# A nanobody against a ClpS core domain

The nanobody covered a mostly helical surface and an adjoining loop on an adaptor protein ClpS core domain-containing protein from the Bacteroidota/Chlorobiota group.

Target sequence: MTSKEIKRKQSGNPGNDSAKDNFLILHNDNVHSFDYVTHALIEICEHTFEQASQCTLITHYKGKCDIKKGGLKALKPLKDALTERNLNATIN

Starting nanobody: QLQLVESGGGLVQAGGSMRLSCAASGSKDVDLAGWHRQAPGKQRELVAAIYYGATVYDDSVKGRFTISRDNTKNTVYLQMNSLKVEDTAVYYCARSDTLGSTYNYWGQGTQVTVSS

Folding the sequences together gives this model.
Amino acid sequence: MTSKEIKRKQSGNPGNDSAKDNFLILHNDNVHSFDYVTHALIEICEHTFEQASQCTLITHYKGKCDIKKGGLKALKPLKDALTERNLNATIN
Amino acid sequence: QLQLVESGGGLVQAGGSMRLSCAASGSKDVDLAGWHRQAPGKQRELVAAIYYGATVYDDSVKGRFTISRDNTKNTVYLQMNSLKVEDTAVYYCARSDTLGSTYNYWGQGTQVTVSS
């Protein structure tokens, strides 16, 4: 089993986000500046500047980046906040 | 607006090294910088990019090429080591305003030719 499959098959106790690992994924767009995206990651995902700038660059180059790992309860508010900023965010 | 001038290209033997420079001048400062290359008959492809301290590299050049930036000179460098014949291309520096794939500012290009 992959590490993602192992994490998904290990259903945790109710309410324990750390028992189930998901990834919050940022996808590229042709609208937002690099600085706009980088600041959103710092504010919403609590990235350091170094983490945010690296994720922004990877999103540009690869088309997407895994920006945070966690359980669905923890990630959904972050996805929603990014979406309110018109950024393209998903949870796998 | 923003003008980009590449320099440092030329002929080099396989296994050799070369450093490209890209000086930027003009009224606009754009923090994402990248090097692209276009070999004969191929599409232009990203080689490396830098944004503040973050870097990315195409898999074909990882461990051989290093992108760096001198903000005091508004100049971006590409150090190319262990050059291969397949690195032969016109190399362009570019800058981008947006997250997406469009680069808005391009230099005129500098030829790099790697002979066997």

All structures and binding outcomes here were computed, not measured. Numbering is sequential along each chain and follows no antibody scheme. Each round mutated the reference, meaning the best binder up to that point.

## CDR3 and the target loop

Round 1 introduced Leu99Ser and Ser101Asn. Leu99 had rested against target Asn28, Val37, Thr56 and Thr59, its backbone hydrogen-bonded to His32 and His60, while Ser101 had only grazed the target. Binding was expected to increase, and this became the reference.

The pose shifted, leaving both new residues in light contact near target Ser33. Binder Asp31 escaped the like charge of target Asp35, and CDR2 gained contacts with target Tyr61 and Lys62. This repositioning probably helped, though neither mutation could be credited alone.

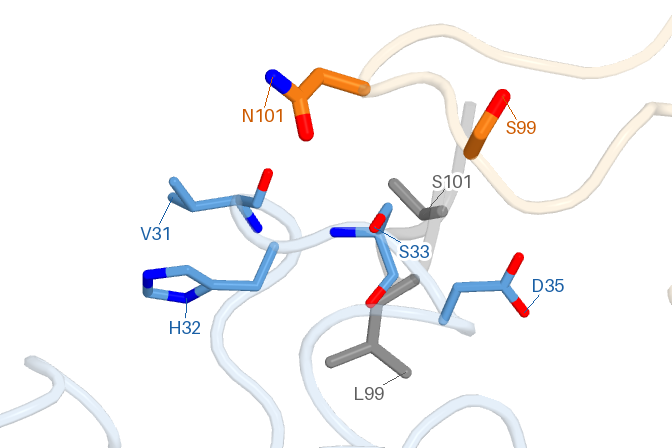
Leu99Ser and Ser101Asn near target His32, Ser33 and Asp35, with the old binder laid onto the new pose, old side chains gray, new ones orange and target residues blue. The close-ups each come from a single predicted structure, whose polar contacts are dashed; the text counts only contacts that most of the models share.

## The helical face and its margins

Round 2 tried Val56Trp, where valine had touched target Leu57, Tyr61 and Lys62. The predicted verdict was an impaired binder. Tryptophan lost Lys62, and binder Asp31 again approached target Asp35. The ring may have been too bulky.

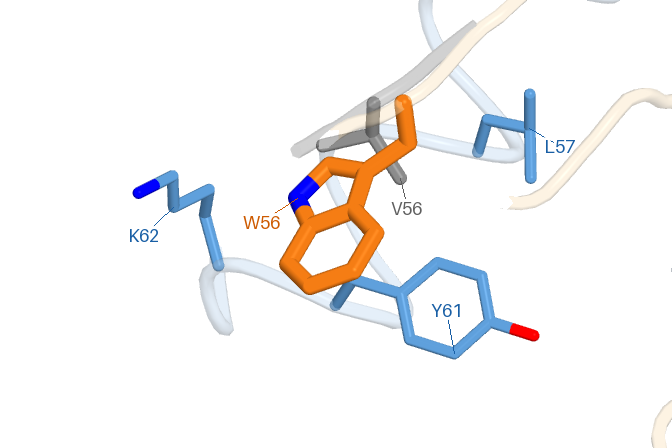
Val56Trp beside target Leu57, Tyr61 and Lys62.

Round 3 combined Ala54Leu and Thr98Gln. Ala54 had sat against target Gln54, and Thr98 had hydrogen-bonded to target Asp35 through backbone and side chain. The pair was a large downgrade to predicted binding. The complex could not be modelled reliably, so crowding at binder position 54 remained only a guess.

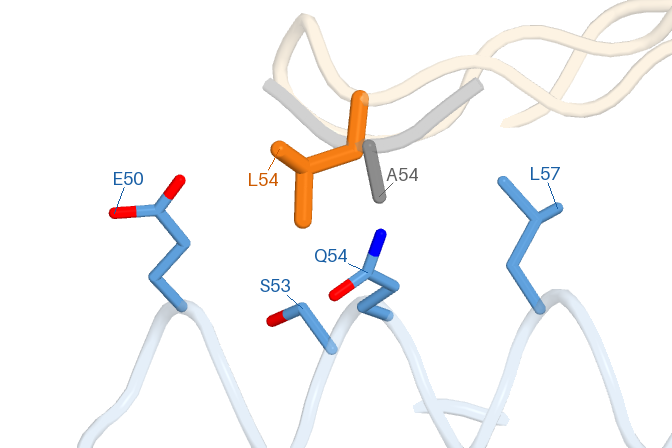
Ala54Leu beside target Ser53, Gln54 and Leu57.

Round 4 made Thr55His, at a residue whose backbone hydrogen-bonded to target Gln54. The modelled variant bound about as favorably as the reference and was not kept. The bond persisted, presumably because it depended little on the side chain.

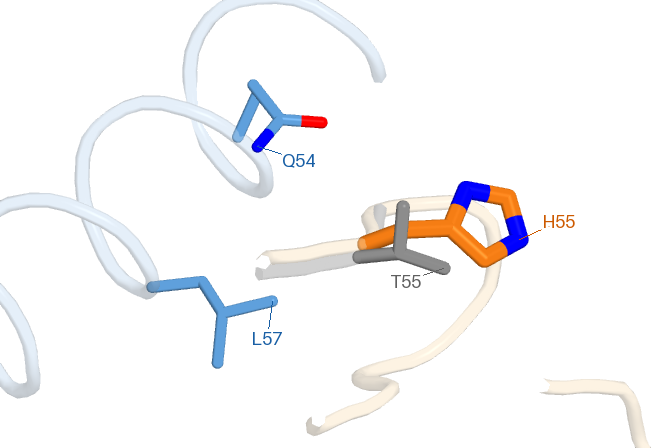
Thr55His near target Gln54 and Leu57.

Round 5 paired Leu32Ile with Asn104Ser. Leu32 had leaned on target Phe34, and Asn104 had lacked a stable partner. The predicted grip was essentially unchanged, and the reference stood. Isoleucine still met Phe34 and Ser104 stayed uninvolved, while contacts gained elsewhere brought no evident benefit.

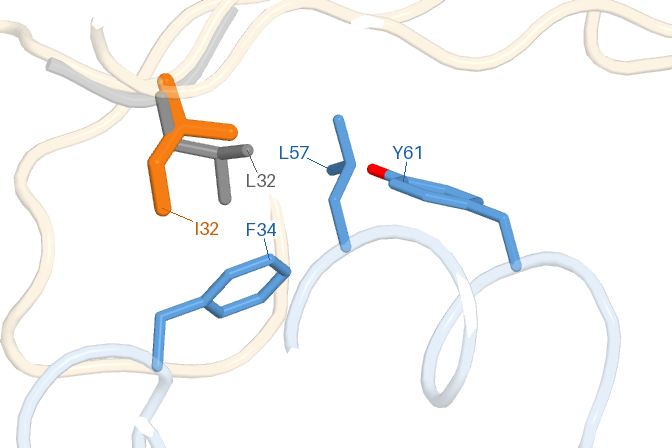
Leu32Ile near target Phe34, Leu57 and Tyr61.

Round 6 applied Val56Leu to the valine lying against target Leu57, Tyr61 and Lys62. Binding was expected to increase, and the mutation was carried forward. Leucine kept those neighbors and also reached target Ile58. The fuller hydrophobic fit apparently outweighed losing binder Tyr57's backbone hydrogen bond and Asp59's salt bridge, both to target Lys62.

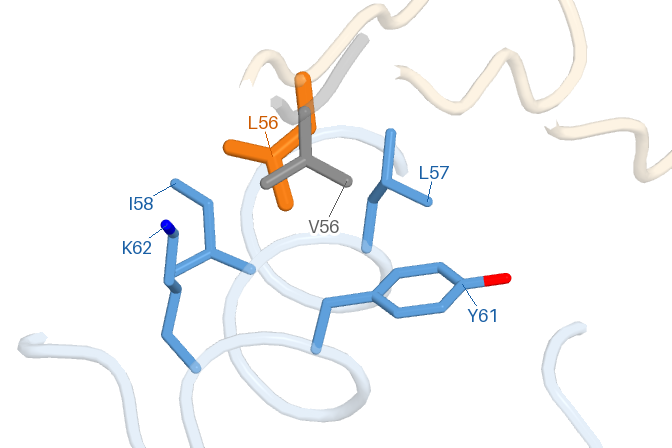
Val56Leu beside target Leu57, Ile58, Tyr61 and Lys62.

## Around target Phe34, Asp35 and Phe49

Round 7 introduced Thr98Pro and Gly100Ser. Thr98 had touched target Phe34 and hydrogen-bonded to Asp35, while Gly100 had brushed target Ser33. The prediction was an improved binder, which became the reference.

Pro98 lay against target Asp35, and its backbone hydrogen-bonded to those of Phe34 and Asp35. Binder Ser99 also met Asp35, and binder Asn101 bonded to the backbone of target Val31. Ser100 remained peripheral. Proline may have stiffened the loop in a suitable shape, although its effect was not isolated.

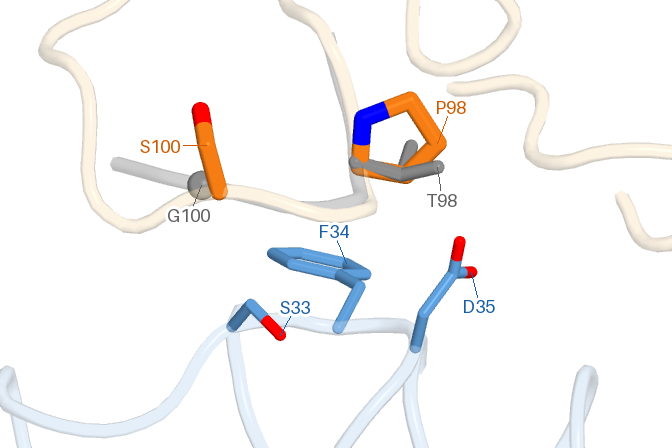
Thr98Pro and Gly100Ser near target Ser33, Phe34 and Asp35.

Round 8 tested Tyr52Thr and Asn101Asp, at residues contacting target Phe49 and the Val31 backbone, respectively. This was a large downgrade to computed binding. Thr52 retained Phe49 and hydrogen-bonded to target Ser53, but Asp101 disengaged and binder Ser99 left target Asp35. Lost aromatic surface or added negative charge could have been responsible.

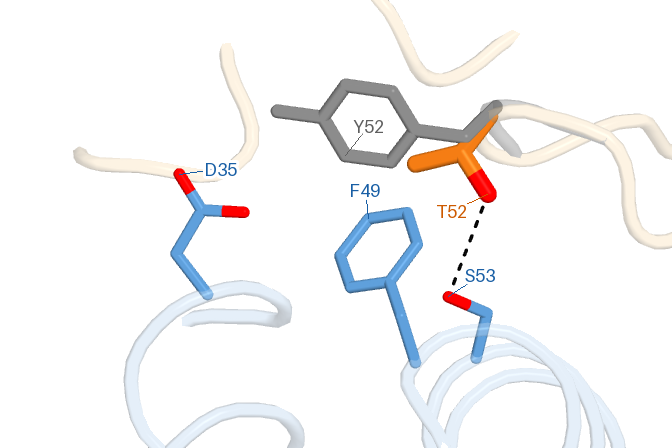
Tyr52Thr near target Asp35, Phe49 and Ser53.

## CDR2 across the helices

Round 9 combined Thr55Leu and Leu56Trp. Thr55 had bonded through its backbone to target Gln54, and Leu56 had covered target Leu57, Ile58, Tyr61 and Lys62. The modelled variant bound less favorably than the reference. The backbone bond survived but the Ile58 contact did not, again suggesting that tryptophan fitted poorly.

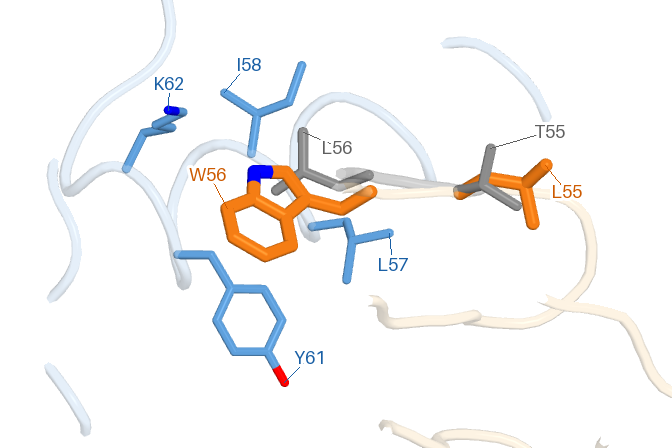
Leu56Trp and Thr55Leu beside target Leu57, Ile58, Tyr61 and Lys62.

Round 10 made Tyr51Phe and Asn101Arg. Tyr51 had nestled among target Phe34, Ser53, Thr56 and Leu57, hydrogen-bonding to Asp35, Thr38 and the Phe34 backbone. Binder Asn101 had bonded to target Val31. The predicted grip loosened.

Phenylalanine preserved the ring contacts but lost the hydrogen bonds, while Arg101 engaged target Asn30 and Val31. The missing hydroxyl was a likely, though unisolated, cause.

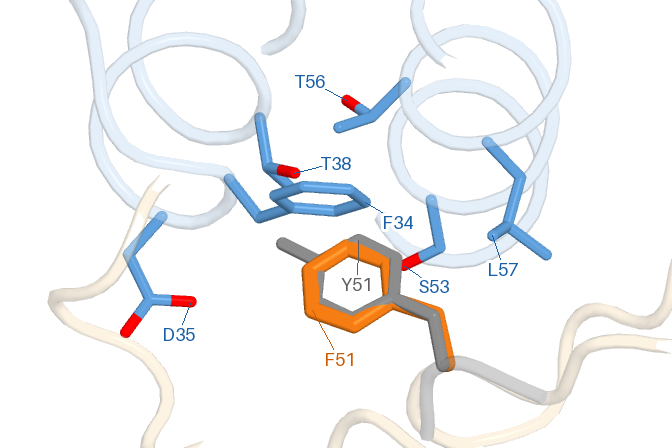
Tyr51Phe among target Phe34, Asp35, Thr38 and Leu57.

Round 11 introduced Tyr52Glu and Tyr57Glu. Tyr52 had rested on target Phe49, and Tyr57 had skimmed target Lys62. Binding was expected to fall sharply. Glu52 still reached Phe49 but sat near target Asp35, suggesting charge repulsion. Glu57 made no lasting contact.

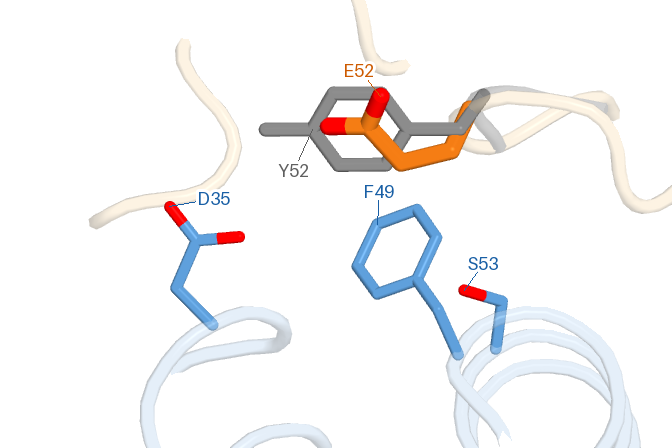
Tyr52Glu near target Asp35, Phe49 and Ser53.

## From target Ser33 across to Tyr61

Round 12 tried Pro98Leu and Ser99Leu. Both original residues had touched target Asp35, with proline also bonding to the Phe34 and Asp35 backbone. The computed verdict was an impaired binder. The leucines made only glancing contact and the backbone bonds vanished, consistent with proline shaping the loop.

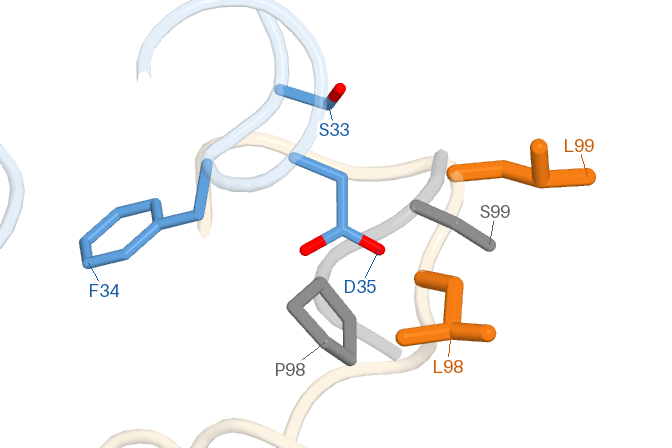
Pro98Leu and Ser99Leu near target Ser33, Phe34 and Asp35.

Round 13 paired Leu32Met with Tyr51Trp. Both original residues had met target Phe34, with tyrosine hydrogen-bonded to its backbone, Asp35 and Thr38. The pair amounted to a large predicted downgrade. Methionine additionally reached target Leu57 and Tyr61, but of those hydrogen bonds tryptophan kept only the one to Thr38. Extra packing apparently could not replace tyrosine's polar fit, though either mutation may have hurt.

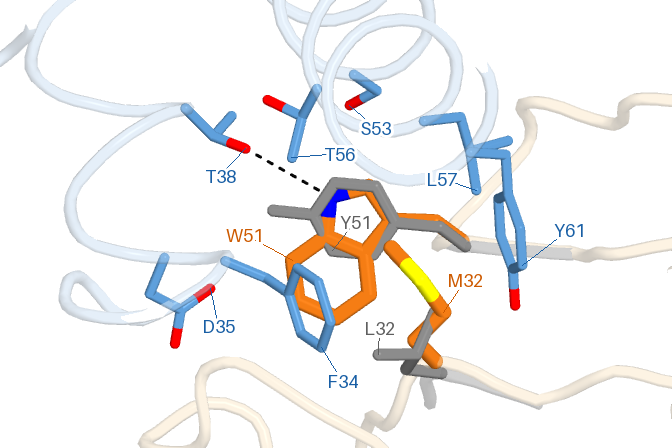
Tyr51Trp and Leu32Met among target Phe34, Asp35, Thr38, Leu57 and Tyr61.

Round 14 tested Leu32Ile and Ala49Lys, at residues touching target Phe34 and Tyr61, respectively. In the modelled complex, binding was less favorable. Both contacts persisted, but binder Leu56 lost target Ile58 and binder Ser99 lost target Asp35. Lysine was the likelier cause, since Leu32Ile had appeared tolerated in round 5.

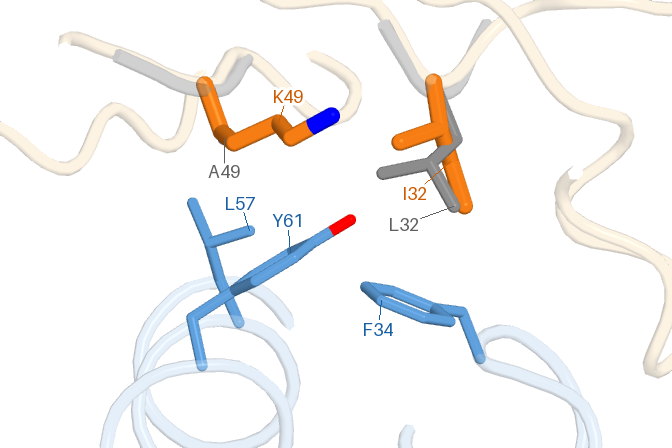
Ala49Lys and Leu32Ile near target Phe34, Leu57 and Tyr61.

Round 15 made Pro98Leu and Ser99Asn, replacing the residues that lay against target Asp35. The computed grip weakened. Leu98 lost steady contact, backbone bonds included, Asn99 merely brushed target Ser33, and binder Asp31 neared the like-charged Asp35. As in round 12, losing proline was a plausible cause, but position 99 had changed too.

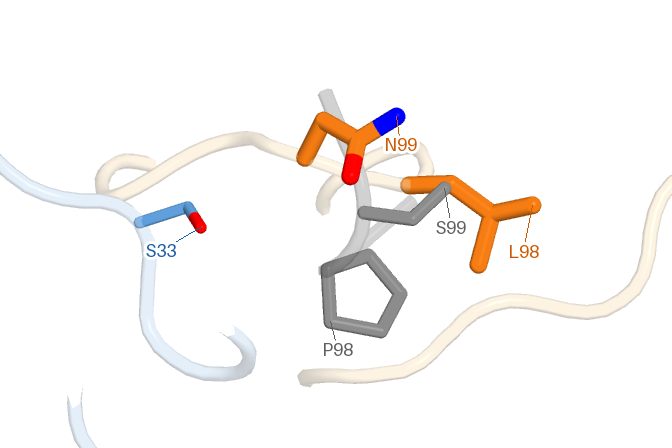
Pro98Leu and Ser99Asn near target Ser33, with the old binder laid onto the new pose.

Round 16 combined Leu32Lys and Leu56Ile. Leu32 had adjoined target Phe34, and Leu56 had spanned target Leu57, Ile58, Tyr61 and Lys62. Binding was expected to decrease. Both replacements kept those partners, so their contacts did not explain the result. Binder Ser99 did lose target Asp35, and a charge beside Phe34 may have been costly.

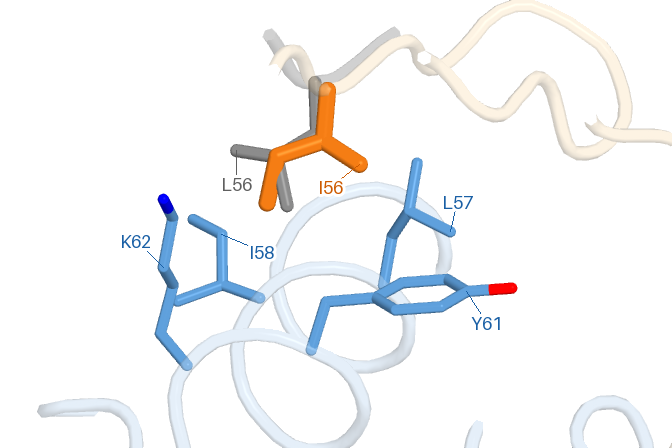
Leu56Ile beside target Leu57, Ile58, Tyr61 and Lys62.

Round 17 introduced Tyr51Ile and Tyr52Leu. Tyr51 had hydrogen-bonded to target Phe34, Asp35 and Thr38, and Tyr52 had covered target Phe49. The prediction was a severely impaired binder. No reliable placement emerged, so the importance of the aromatic pair could only be inferred.

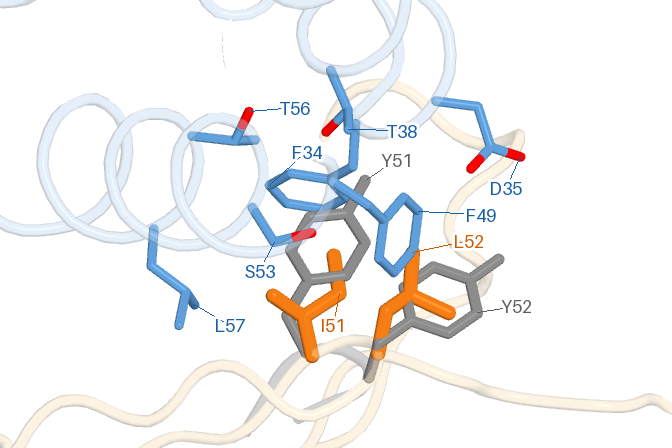
Tyr51Ile and Tyr52Leu near target Phe34, Asp35, Thr38 and Phe49.

## The whole interface

The best design came from round 7 and carried Val56Leu, Thr98Pro, Leu99Ser, Gly100Ser and Ser101Asn. It was predicted to bind far better than the starting nanobody, with a confidently modelled interface.

Final nanobody: QLQLVESGGGLVQAGGSMRLSCAASGSKDVDLAGWHRQAPGKQRELVAAIYYGATLYDDSVKGRFTISRDNTKNTVYLQMNSLKVEDTAVYYCARSDPSSNTYNYWGQGTQVTVSS

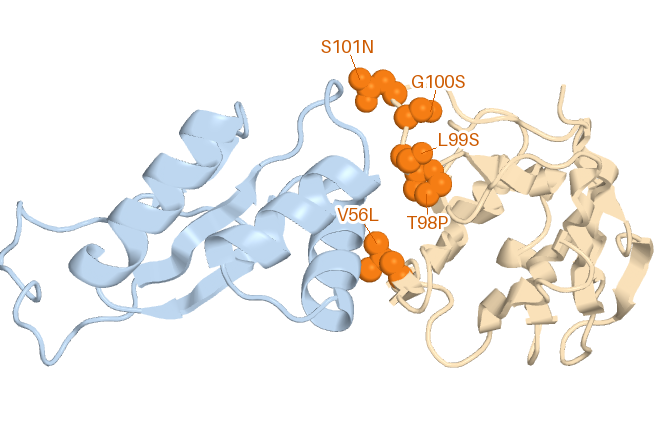
The final complex, with the target pale blue, the binder pale orange and side chains that differ from the start as orange spheres.

The predictions favored a CDR2 built around binder Tyr51, its ring between target Phe34 and Leu57 and its hydroxyl available to Asp35 and Thr38. They also favored binder Tyr52 against target Phe49, and binder Leu56 reaching across target Leu57, Ile58, Tyr61 and Lys62. Around these, the preferred binder had leucine or isoleucine at 32 and small alanines at 49 and 54, while position 55 contributed through its backbone. In CDR3, the favored combination was Pro98 against the backbone of target Phe34 and Asp35, followed by small polar residues at 99 to 101.

The predictions disfavored tryptophan at binder position 56. On the less certain evidence of paired mutations, they also argued against replacing Tyr51, Tyr52 or Pro98, placing lysine at 32 or 49, enlarging Ala54, or bringing negative charge near target Asp35.